Student: The target is acylphosphatase, with this sequence: MFGYGLNVFWLLTHFILFPLSQFAMSSKYASVDFEIFGNVQGVCFRMYTEDQAKKLGVNGWVKNTRQGTVIGQVQGPPEKVSEMKHWLRYVGSPSSRIDRAEFTNERDISKLEIRGFGTRY

The starting binder is a nanobody, with this sequence: AVQLQASGGGFVQPGGSLRLSCAASGFTSSIYIMGWFRQAPGKEREFVSSIPSYSGTKNYADSVKGRFTISRDNSKNTVYLQMNSLRAEDTATYYCAKIDYFLAATEEVYWGQGTQVTVSS

Co-folded model of the target and the binder:
Amino acid sequence: MFGYGLNVFWLLTHFILFPLSQFAMSSKYASVDFEIFGNVQGVCFRMYTEDQAKKLGVNGWVKNTRQGTVIGQVQGPPEKVSEMKHWLRYVGSPSSRIDRAEFTNERDISKLEIRGFGTRY
Amino acid sequence: AVQLQASGGGFVQPGGSLRLSCAASGFTSSIYIMGWFRQAPGKEREFVSSIPSYSGTKNYADSVKGRFTISRDNSKNTVYLQMNSLRAEDTATYYCAKIDYFLAATEEVYWGQGTQVTVSS
């Protein structure tokens, strides 16, 4: 079987790589949950998060926690979700200090589950 | 392999200007974020500026806004950081980075070798 003049590894890598590329193009959206640690409350972080999300065209929500962190969810085109993750990790609001960002529940979705981007309480 | 070559550092007096360059190669994706980070002796590496490969969206740390400008030349696969109105506090080793958020579970950051910027009278 392996000696048929076919390189099974070559065929598998072609099928794996090609289907992944096709599935990536058919997977319209990504979803991620976030938690941001640092000096991120009392610095308009939620307002700037909403503004940034609207600029990028991503959906979701943002909320302060009693523990002093900012949490939320971002959904949208994968490249825009990546830009939003970058902003949440490294940029934030002007007066914020971001010590750490945790991203969890990262998944591909075919339909957006959240309409718009808003602050939750 | 991803290769990032940063250059353009040097000695400059306060108020002076420098232009850093980062030539990049070995990328397997057209969707990524390029950025600049810096590290002064005894301090943690900090974010300076970034630009995605697929948009003109530019990000800056508050400490450099209005003084530094990031840009890219896709024909040369090169990212630039124009640094104006330099201050002693800008003295650091500057690192070019490529940041991949394509796989949602783990960010991948590829670092170049640093280039030294020294602002002193």
């Amino acid at each position: 079987m392996f000696g048929y003049g076919l390189n099974v590894f070559w065929l598998l890598t072609h099928f794996i790589l090609f289907p992944l590329s096709q599935f990536a193009m058919s997977s319209k959206y990504a979803s991620v949950d976030f938690e941001i640690f640092g000096n991120v409350q009392g610095v308009c972080f939620r307002m700037y998060t909403e503004d940034q999300a609207k600029k990028l065209g991503v959906n979701g929500w943002v909320k302060n926690t009693r523990q002093g962190t900012v949490i939320g969810q971002v959904q949208g085109p994968p490249e825009k979700v990546s830009e939003m993750k970058h902003w949440l990790r490294y940029v934030g609001s002007p007066s914020s200090r971001i010590d750490r960002a945790e991203f969890t529940n990262e998944r591909d979705i075919s339909k957006l589950e959240i309409r718009g981007f808003g602050t939750r309480y | 392999a991803v290769q990032l070559q940063a250059s353009g550092g040097g000695f400059v007096q306060p108020g002076g200007s420098l232009r850093l360059s980062c030539a990049a190669s070995g990328f397997t994706s057209s969707i990524y974020i390029m950025g600049w980070f810096r590290q002064a002796p005894g301090k943690e590496r900090e974010f300076v500026s970034s630009i995605p490969s697929y948009s003109g969206t530019k990000n800056y740390a508050d400490s450099v806004k209005g003084r530094f400008t990031i840009s890219r030349d896709n024909s040369k696969n090169t990212v630039y950081l124009q640094m104006n109105s330099l201050r002693a506090e800008d003295t650091a080793t500057y690192y070019c980075a490529k940041i991949d958020y394509f796989l949602a579970a783990t960010e991948e950051v590829y670092w170049g070798q640093g280039t030294q910027v020294t602002v002193s009278s």

How does it sit on the target?

Tutor: It has no reliably predicted position. Every structure and binding outcome we discuss is computed, not measured. Residues are numbered sequentially along each chain, without an antibody numbering scheme, and each mutant is built from and compared with the best design so far.

Student: Is glycine in place of Ser50, in the binder's CDR2 loop, bad news for binding?

Tutor: Yes, predicted binding suffers, so serine stays. Glycine removes a hydroxyl and loosens the backbone, but neither design is placed firmly enough for contacts to explain the loss.

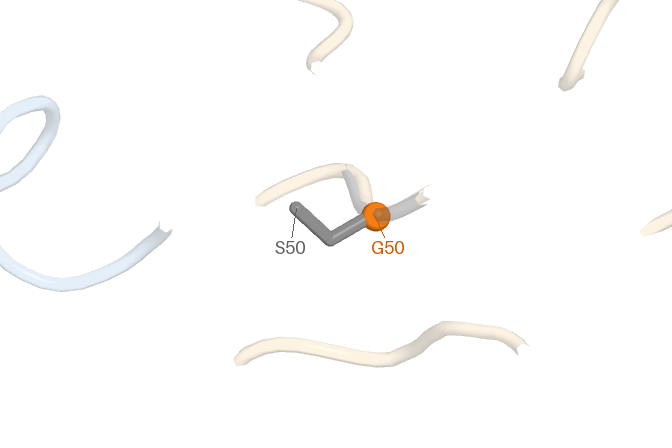
Glycine (orange) in place of Ser50 (gray), with the old binder laid onto the new pose and no target residue (blue in these close-ups) near enough to draw. Here and below, any dashes link polar atoms that lie close in one sampled model; the text goes by what most predictions agree on, which may be fewer bonds.

Student: Which way does leucine in place of Ile99, in CDR3, shift affinity?

Tutor: Downward; predicted affinity drops, and isoleucine remains. These hydrophobic side chains differ only in their branching, so shape may matter, but there is no dependable pose to show how.

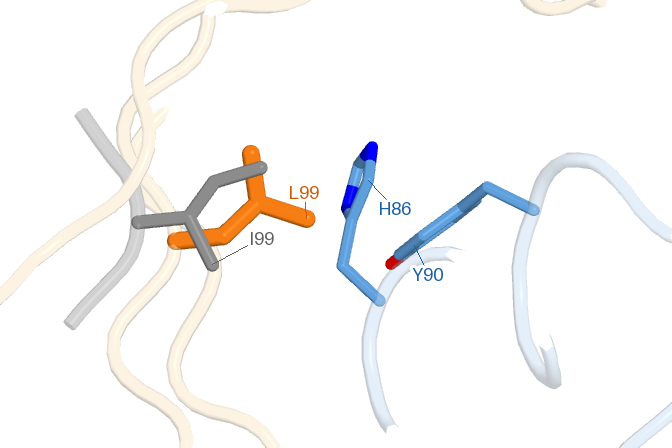
Leucine in place of Ile99, with the target's His86 and Tyr90.

Student: Give me a call on valine in place of Ile33, in CDR1: keep, cut, or indifferent?

Tutor: Cut; modelled binding worsens. Valine keeps the branch near the backbone but is a carbon shorter. With both placements uncertain, I can't point to a lost contact.

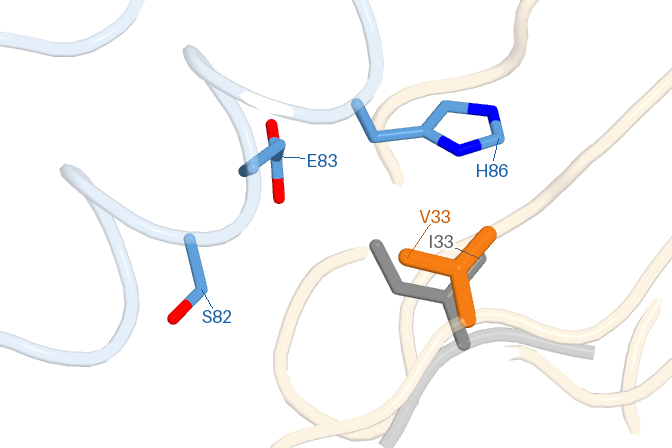
Valine in place of Ile33, with the target's Ser82, Glu83 and His86.

Student: Real talk, is lysine in place of Glu107, in CDR3, bad news?

Tutor: Yes, binding is predicted to suffer, so glutamate stays. The substitution turns a negative charge positive, but the binder's position is unresolved either way, leaving the cause open.

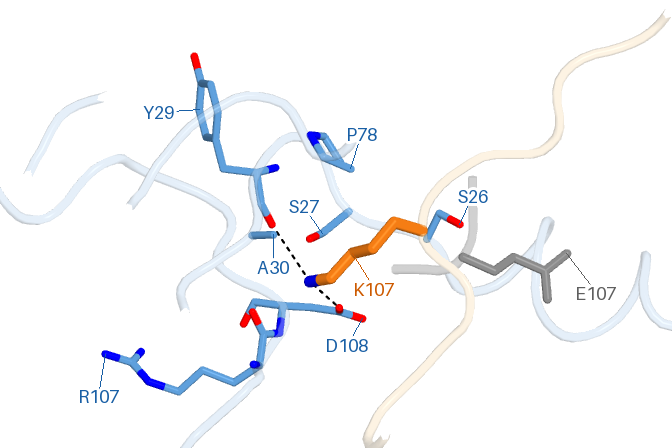
Lysine in place of Glu107, with the old binder laid onto the new pose near target residues including Tyr29, Arg107 and Asp108.

Student: Predict the direction in which lysine in place of Ile33 shifts affinity.

Tutor: Downward; affinity is expected to drop, and isoleucine is retained. A smaller hydrophobic residue and a long charged one both fall short, suggesting that isoleucine's nonpolar bulk is useful, though no trustworthy contacts support that here.

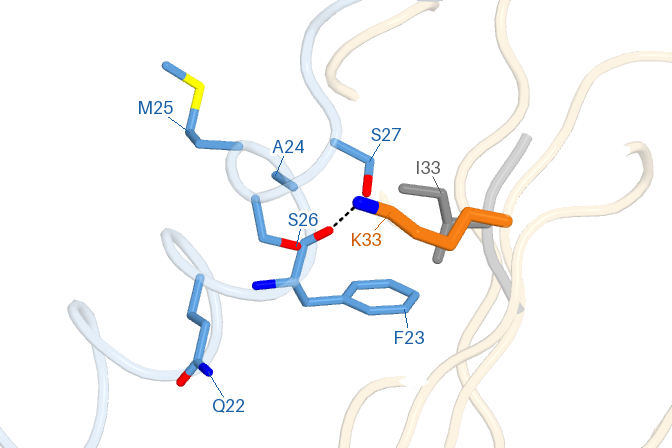
Lysine in place of Ile33, with the old binder laid onto the new pose beside the target's Gln22 through Ser27.

Student: Keep, cut, or indifferent on proline in place of Phe102, in CDR3?

Tutor: Keep; predicted binding improves, making this the best design so far. The binder now has a credible pose, although Pro102 only grazes the target's Lys85 and Glu106. Such light contact hardly explains the gain. Proline restricts the backbone, so it may hold CDR3 in a shape that suits the target.

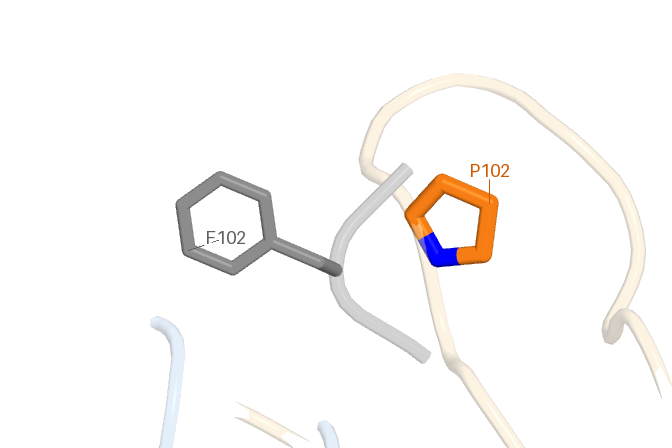
Proline in place of Phe102, with no target residue near enough to draw.

Student: Is glutamate in place of Leu103, in CDR3, bad news for binding?

Tutor: Yes, predicted binding suffers badly, and the substitution is dropped. Leucine brushes the target's Ala30, Glu106, Arg107 and Asp108; with glutamate, the binder no longer has a clear placement. Two of those neighbours are acidic, so repulsion between like charges is a plausible cause.

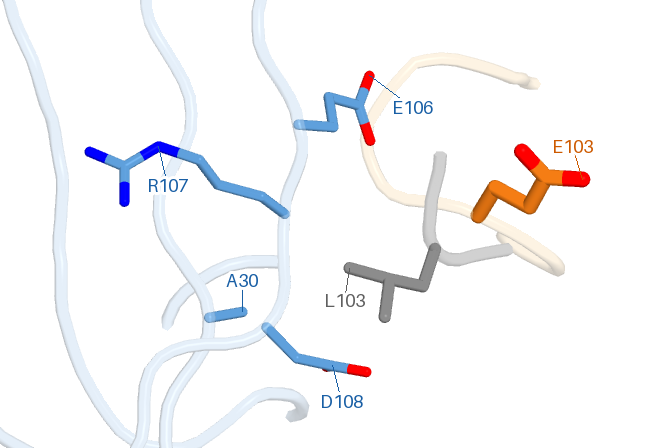
Glutamate in place of Leu103, with the mutant laid onto the earlier pose beside the target's Ala30, Glu106, Arg107 and Asp108.

Student: Which way does arginine in place of Leu103 move affinity?

Tutor: Upward; computed affinity rises, and arginine joins Pro102 in the best design so far. Where leucine makes only glancing contacts, arginine rests against the target's Pro78 and forms a salt bridge with Asp108, on a target strand. A long, positive side chain appears to complement the acidic patch that would repel glutamate.

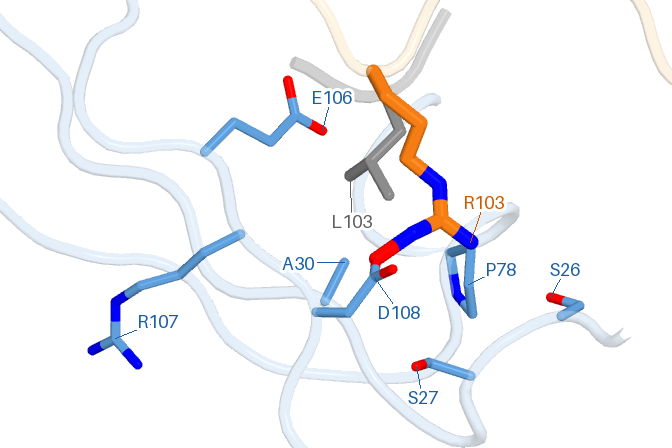
Arginine in place of Leu103, with target residues including Pro78, Glu106, Arg107 and Asp108.

Student: What's your call on leucine in place of Tyr101, in CDR3?

Tutor: Cut; modelled binding worsens sharply. Tyrosine lies against Ser82, Lys85 and His86 on a target helix and hydrogen-bonds to that histidine. With leucine, the whole pose becomes uncertain. Leucine lacks both the aromatic ring and the hydroxyl, so this mutant alone can't tell us which matters more.

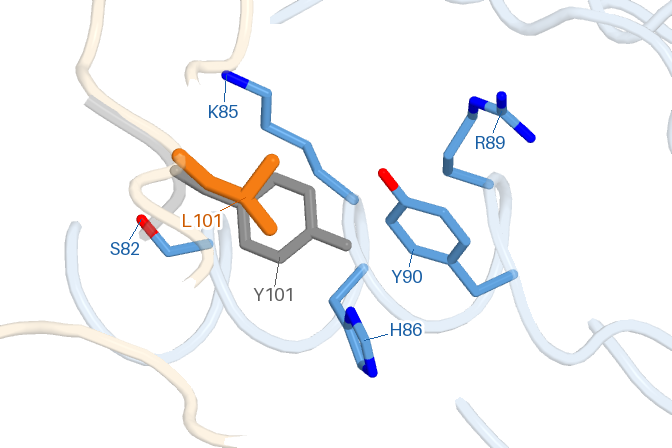
Leucine in place of Tyr101, with the target's Ser82, Lys85, His86, Arg89 and Tyr90.

Student: Is isoleucine in place of Asn59, in CDR2, bad news?

Tutor: Yes, predicted binding suffers greatly, so asparagine stays. Asn59 sits against the target's Val91, which might seem to invite a hydrophobic partner, yet isoleucine leaves the binder without a reliable pose. Its branch next to the backbone may fit poorly, or the polar amide may be needed.

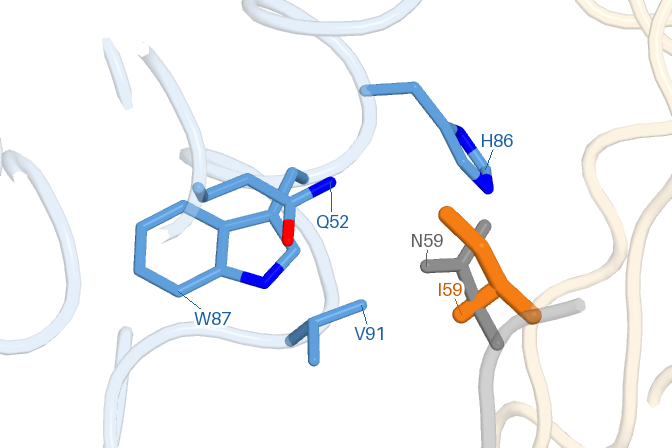
Isoleucine in place of Asn59, with the target's Gln52, His86, Trp87 and Val91.

Student: Predict the direction for leucine in place of Asn59.

Tutor: Downward; expected affinity drops, though less than with isoleucine, and asparagine again stays. Leucine keeps the contact with the target's Val91 and reaches its Trp87, while the binder's Thr57 gains a backbone hydrogen bond to the target's Glu83. Those additions don't explain the decline. Together, the two mutants suggest that this position prefers a compact polar residue to a hydrophobic one.

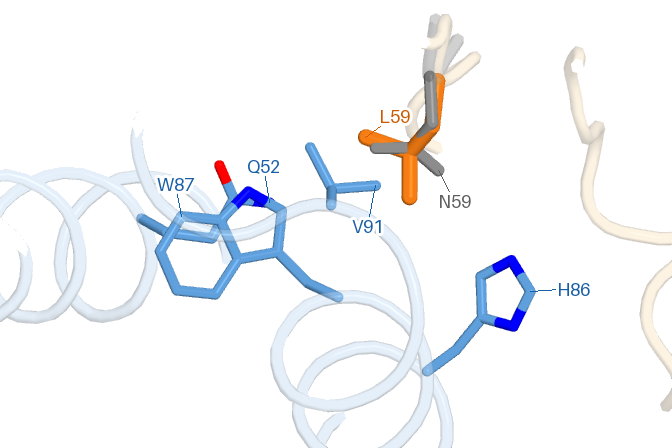
Leucine in place of Asn59, with the target's Gln52, His86, Trp87 and Val91.

Student: Alanine in place of Pro52, in CDR2: keep, cut, or indifferent?

Tutor: Keep; computed binding improves, and this becomes the best design so far. Both residues lean on the target's Glu83, but the surroundings change. The binder's Ser55 and Thr57 gain hydrogen bonds to Glu83, and its Ile31 meets the target's Glu79. Meanwhile, the binder's Tyr54 gives up its packing against Glu83 and its hydrogen bond to the Glu79 backbone. Removing proline's constraint may let the loop offer better hydrogen-bond donors to this acidic stretch of helix.

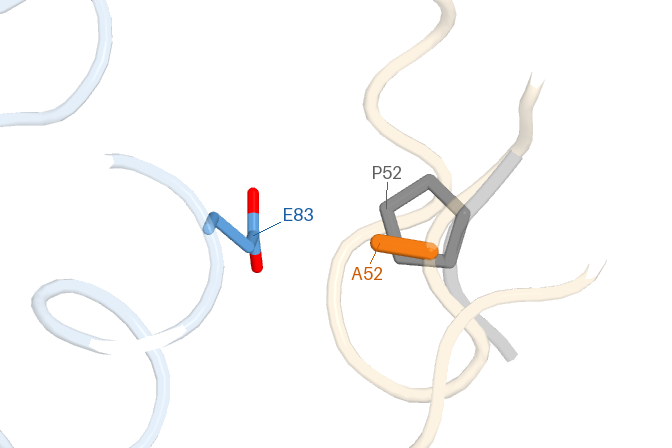
Alanine in place of Pro52, with the target's Glu83.

Student: Real talk, is tryptophan in place of Tyr101 bad news?

Tutor: No, the prediction is neutral, so tyrosine stays. In this design, tyrosine contacts the target's Lys85 and His86 and hydrogen-bonds to the latter. Tryptophan loses that bond but keeps both contacts and spreads onto the target's Ser82, Arg89, Tyr90 and Phe103. Given leucine's result, an aromatic ring seems to be the important feature, with broader packing perhaps offsetting the missing bond.

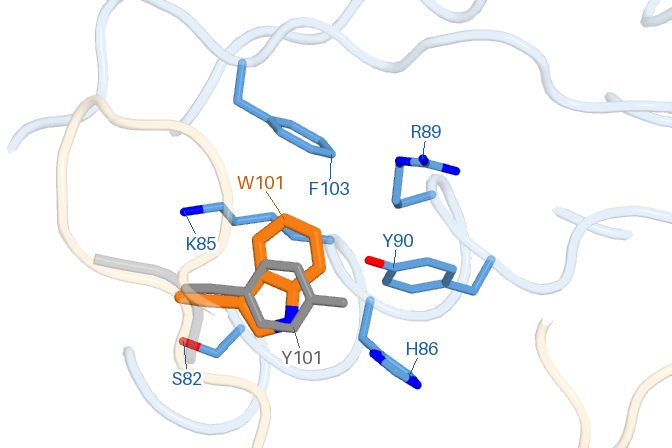
Tryptophan in place of Tyr101, with the target's Ser82, Lys85, His86, Arg89, Tyr90 and Phe103.

Student: Which way does lysine in place of the binder's Arg103 shift affinity?

Tutor: Neither way; predicted affinity is about unchanged, and arginine remains. Lysine preserves the salt bridge to the target's Asp108 and the packing against its Glu106, while losing touch with its Arg107. The shared positive charge probably matters more than the shape of the group carrying it.

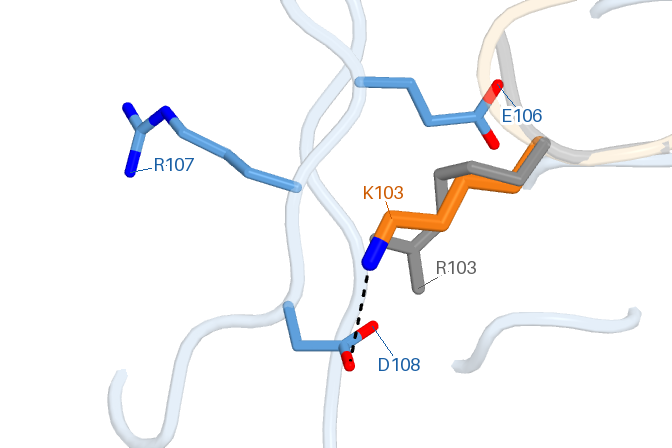
Lysine in place of Arg103, with the target's Glu106, Arg107 and Asp108.

Student: Give me a call on alanine in place of Tyr101.

Tutor: Cut; modelled binding is far worse. Alanine only skims the target's Ser82, losing tyrosine's contacts with Lys85 and His86, hydrogen bond included. The binder's Ile31 also parts from the target's Glu79, and its Arg103 stops packing against the target's Glu106 and Arg107. The ring thus seems to help seat other parts of the interface, which fits tryptophan being tolerated while leucine is not.

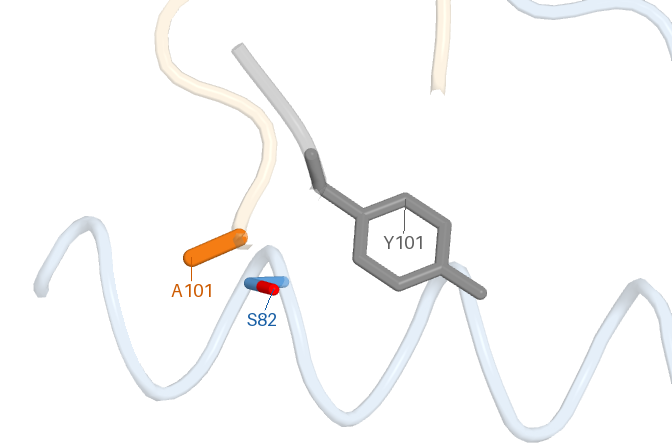
Alanine in place of Tyr101, with the old binder laid onto the new pose beside the target's Ser82.

Student: Is tyrosine in place of Ser55, in CDR2, bad news for binding?

Tutor: No, predicted binding is about the same, so serine stays. Its hydrogen bond to the target's Glu83 gives way to tyrosine lying across Glu79, Lys80 and Glu83. Those charged residues have nonpolar stems that a ring can rest on, so the exchange may roughly balance.

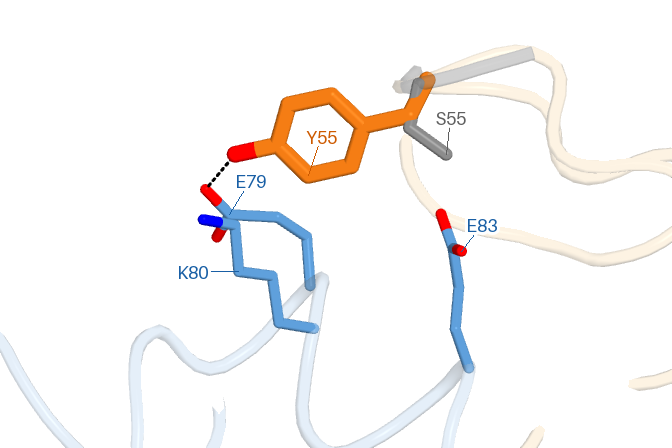
Tyrosine in place of Ser55, with the target's Glu79, Lys80 and Glu83.

Student: Which design comes out best overall?

Tutor: The one with alanine in place of Pro52, proline in place of Phe102 and arginine in place of Leu103. It is predicted to bind far better than the starting design, and its interface is modelled with confidence.

Its sequence is: AVQLQASGGGFVQPGGSLRLSCAASGFTSSIYIMGWFRQAPGKEREFVSSIASYSGTKNYADSVKGRFTISRDNSKNTVYLQMNSLRAEDTATYYCAKIDYPRAATEEVYWGQGTQVTVSS

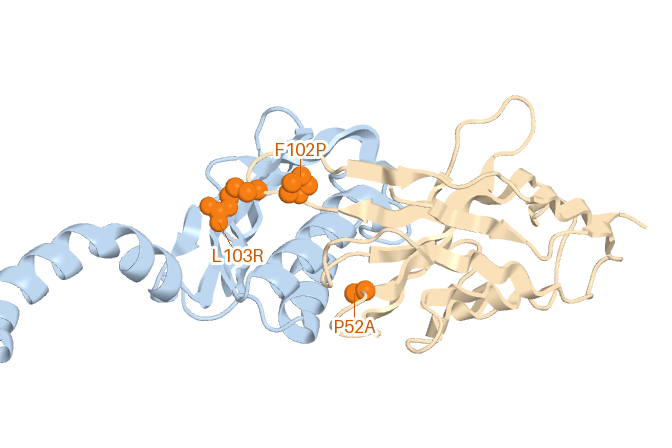
The whole final complex, with the target pale blue, the binder pale orange and the side chains that differ from the start as orange spheres.

Student: So what does this target want from a binder?

Tutor: The predictions favor covering its helix from Glu79 to Val91 and reaching the nearby patch around Asp108. At the helix's acidic end, the binder's Ser55 and Thr57 hydrogen-bond to Glu83, while its Ile31 and Tyr54 rest on Glu79. The target's His86 is met by the binder's Ile33, Ser50 and Tyr101. Further along, the binder's Ile99 and framework residues Phe37 and Phe47 gather around the target's Tyr90, and the binder's Glu107 forms a salt bridge with the target's Arg89.

On the binder, they favor a large aromatic residue at 101, a positive charge at 103, proline at 102 and alanine over proline at 52, while 55 accepts serine or tyrosine. They also favor leaving Ile33, Ser50, Ile99 and Glu107 alone, though that evidence comes from designs with uncertain poses. The substitutions to avoid are leucine or alanine at 101, a negative charge at 103, and branched hydrophobic residues at 59, even when they add contacts.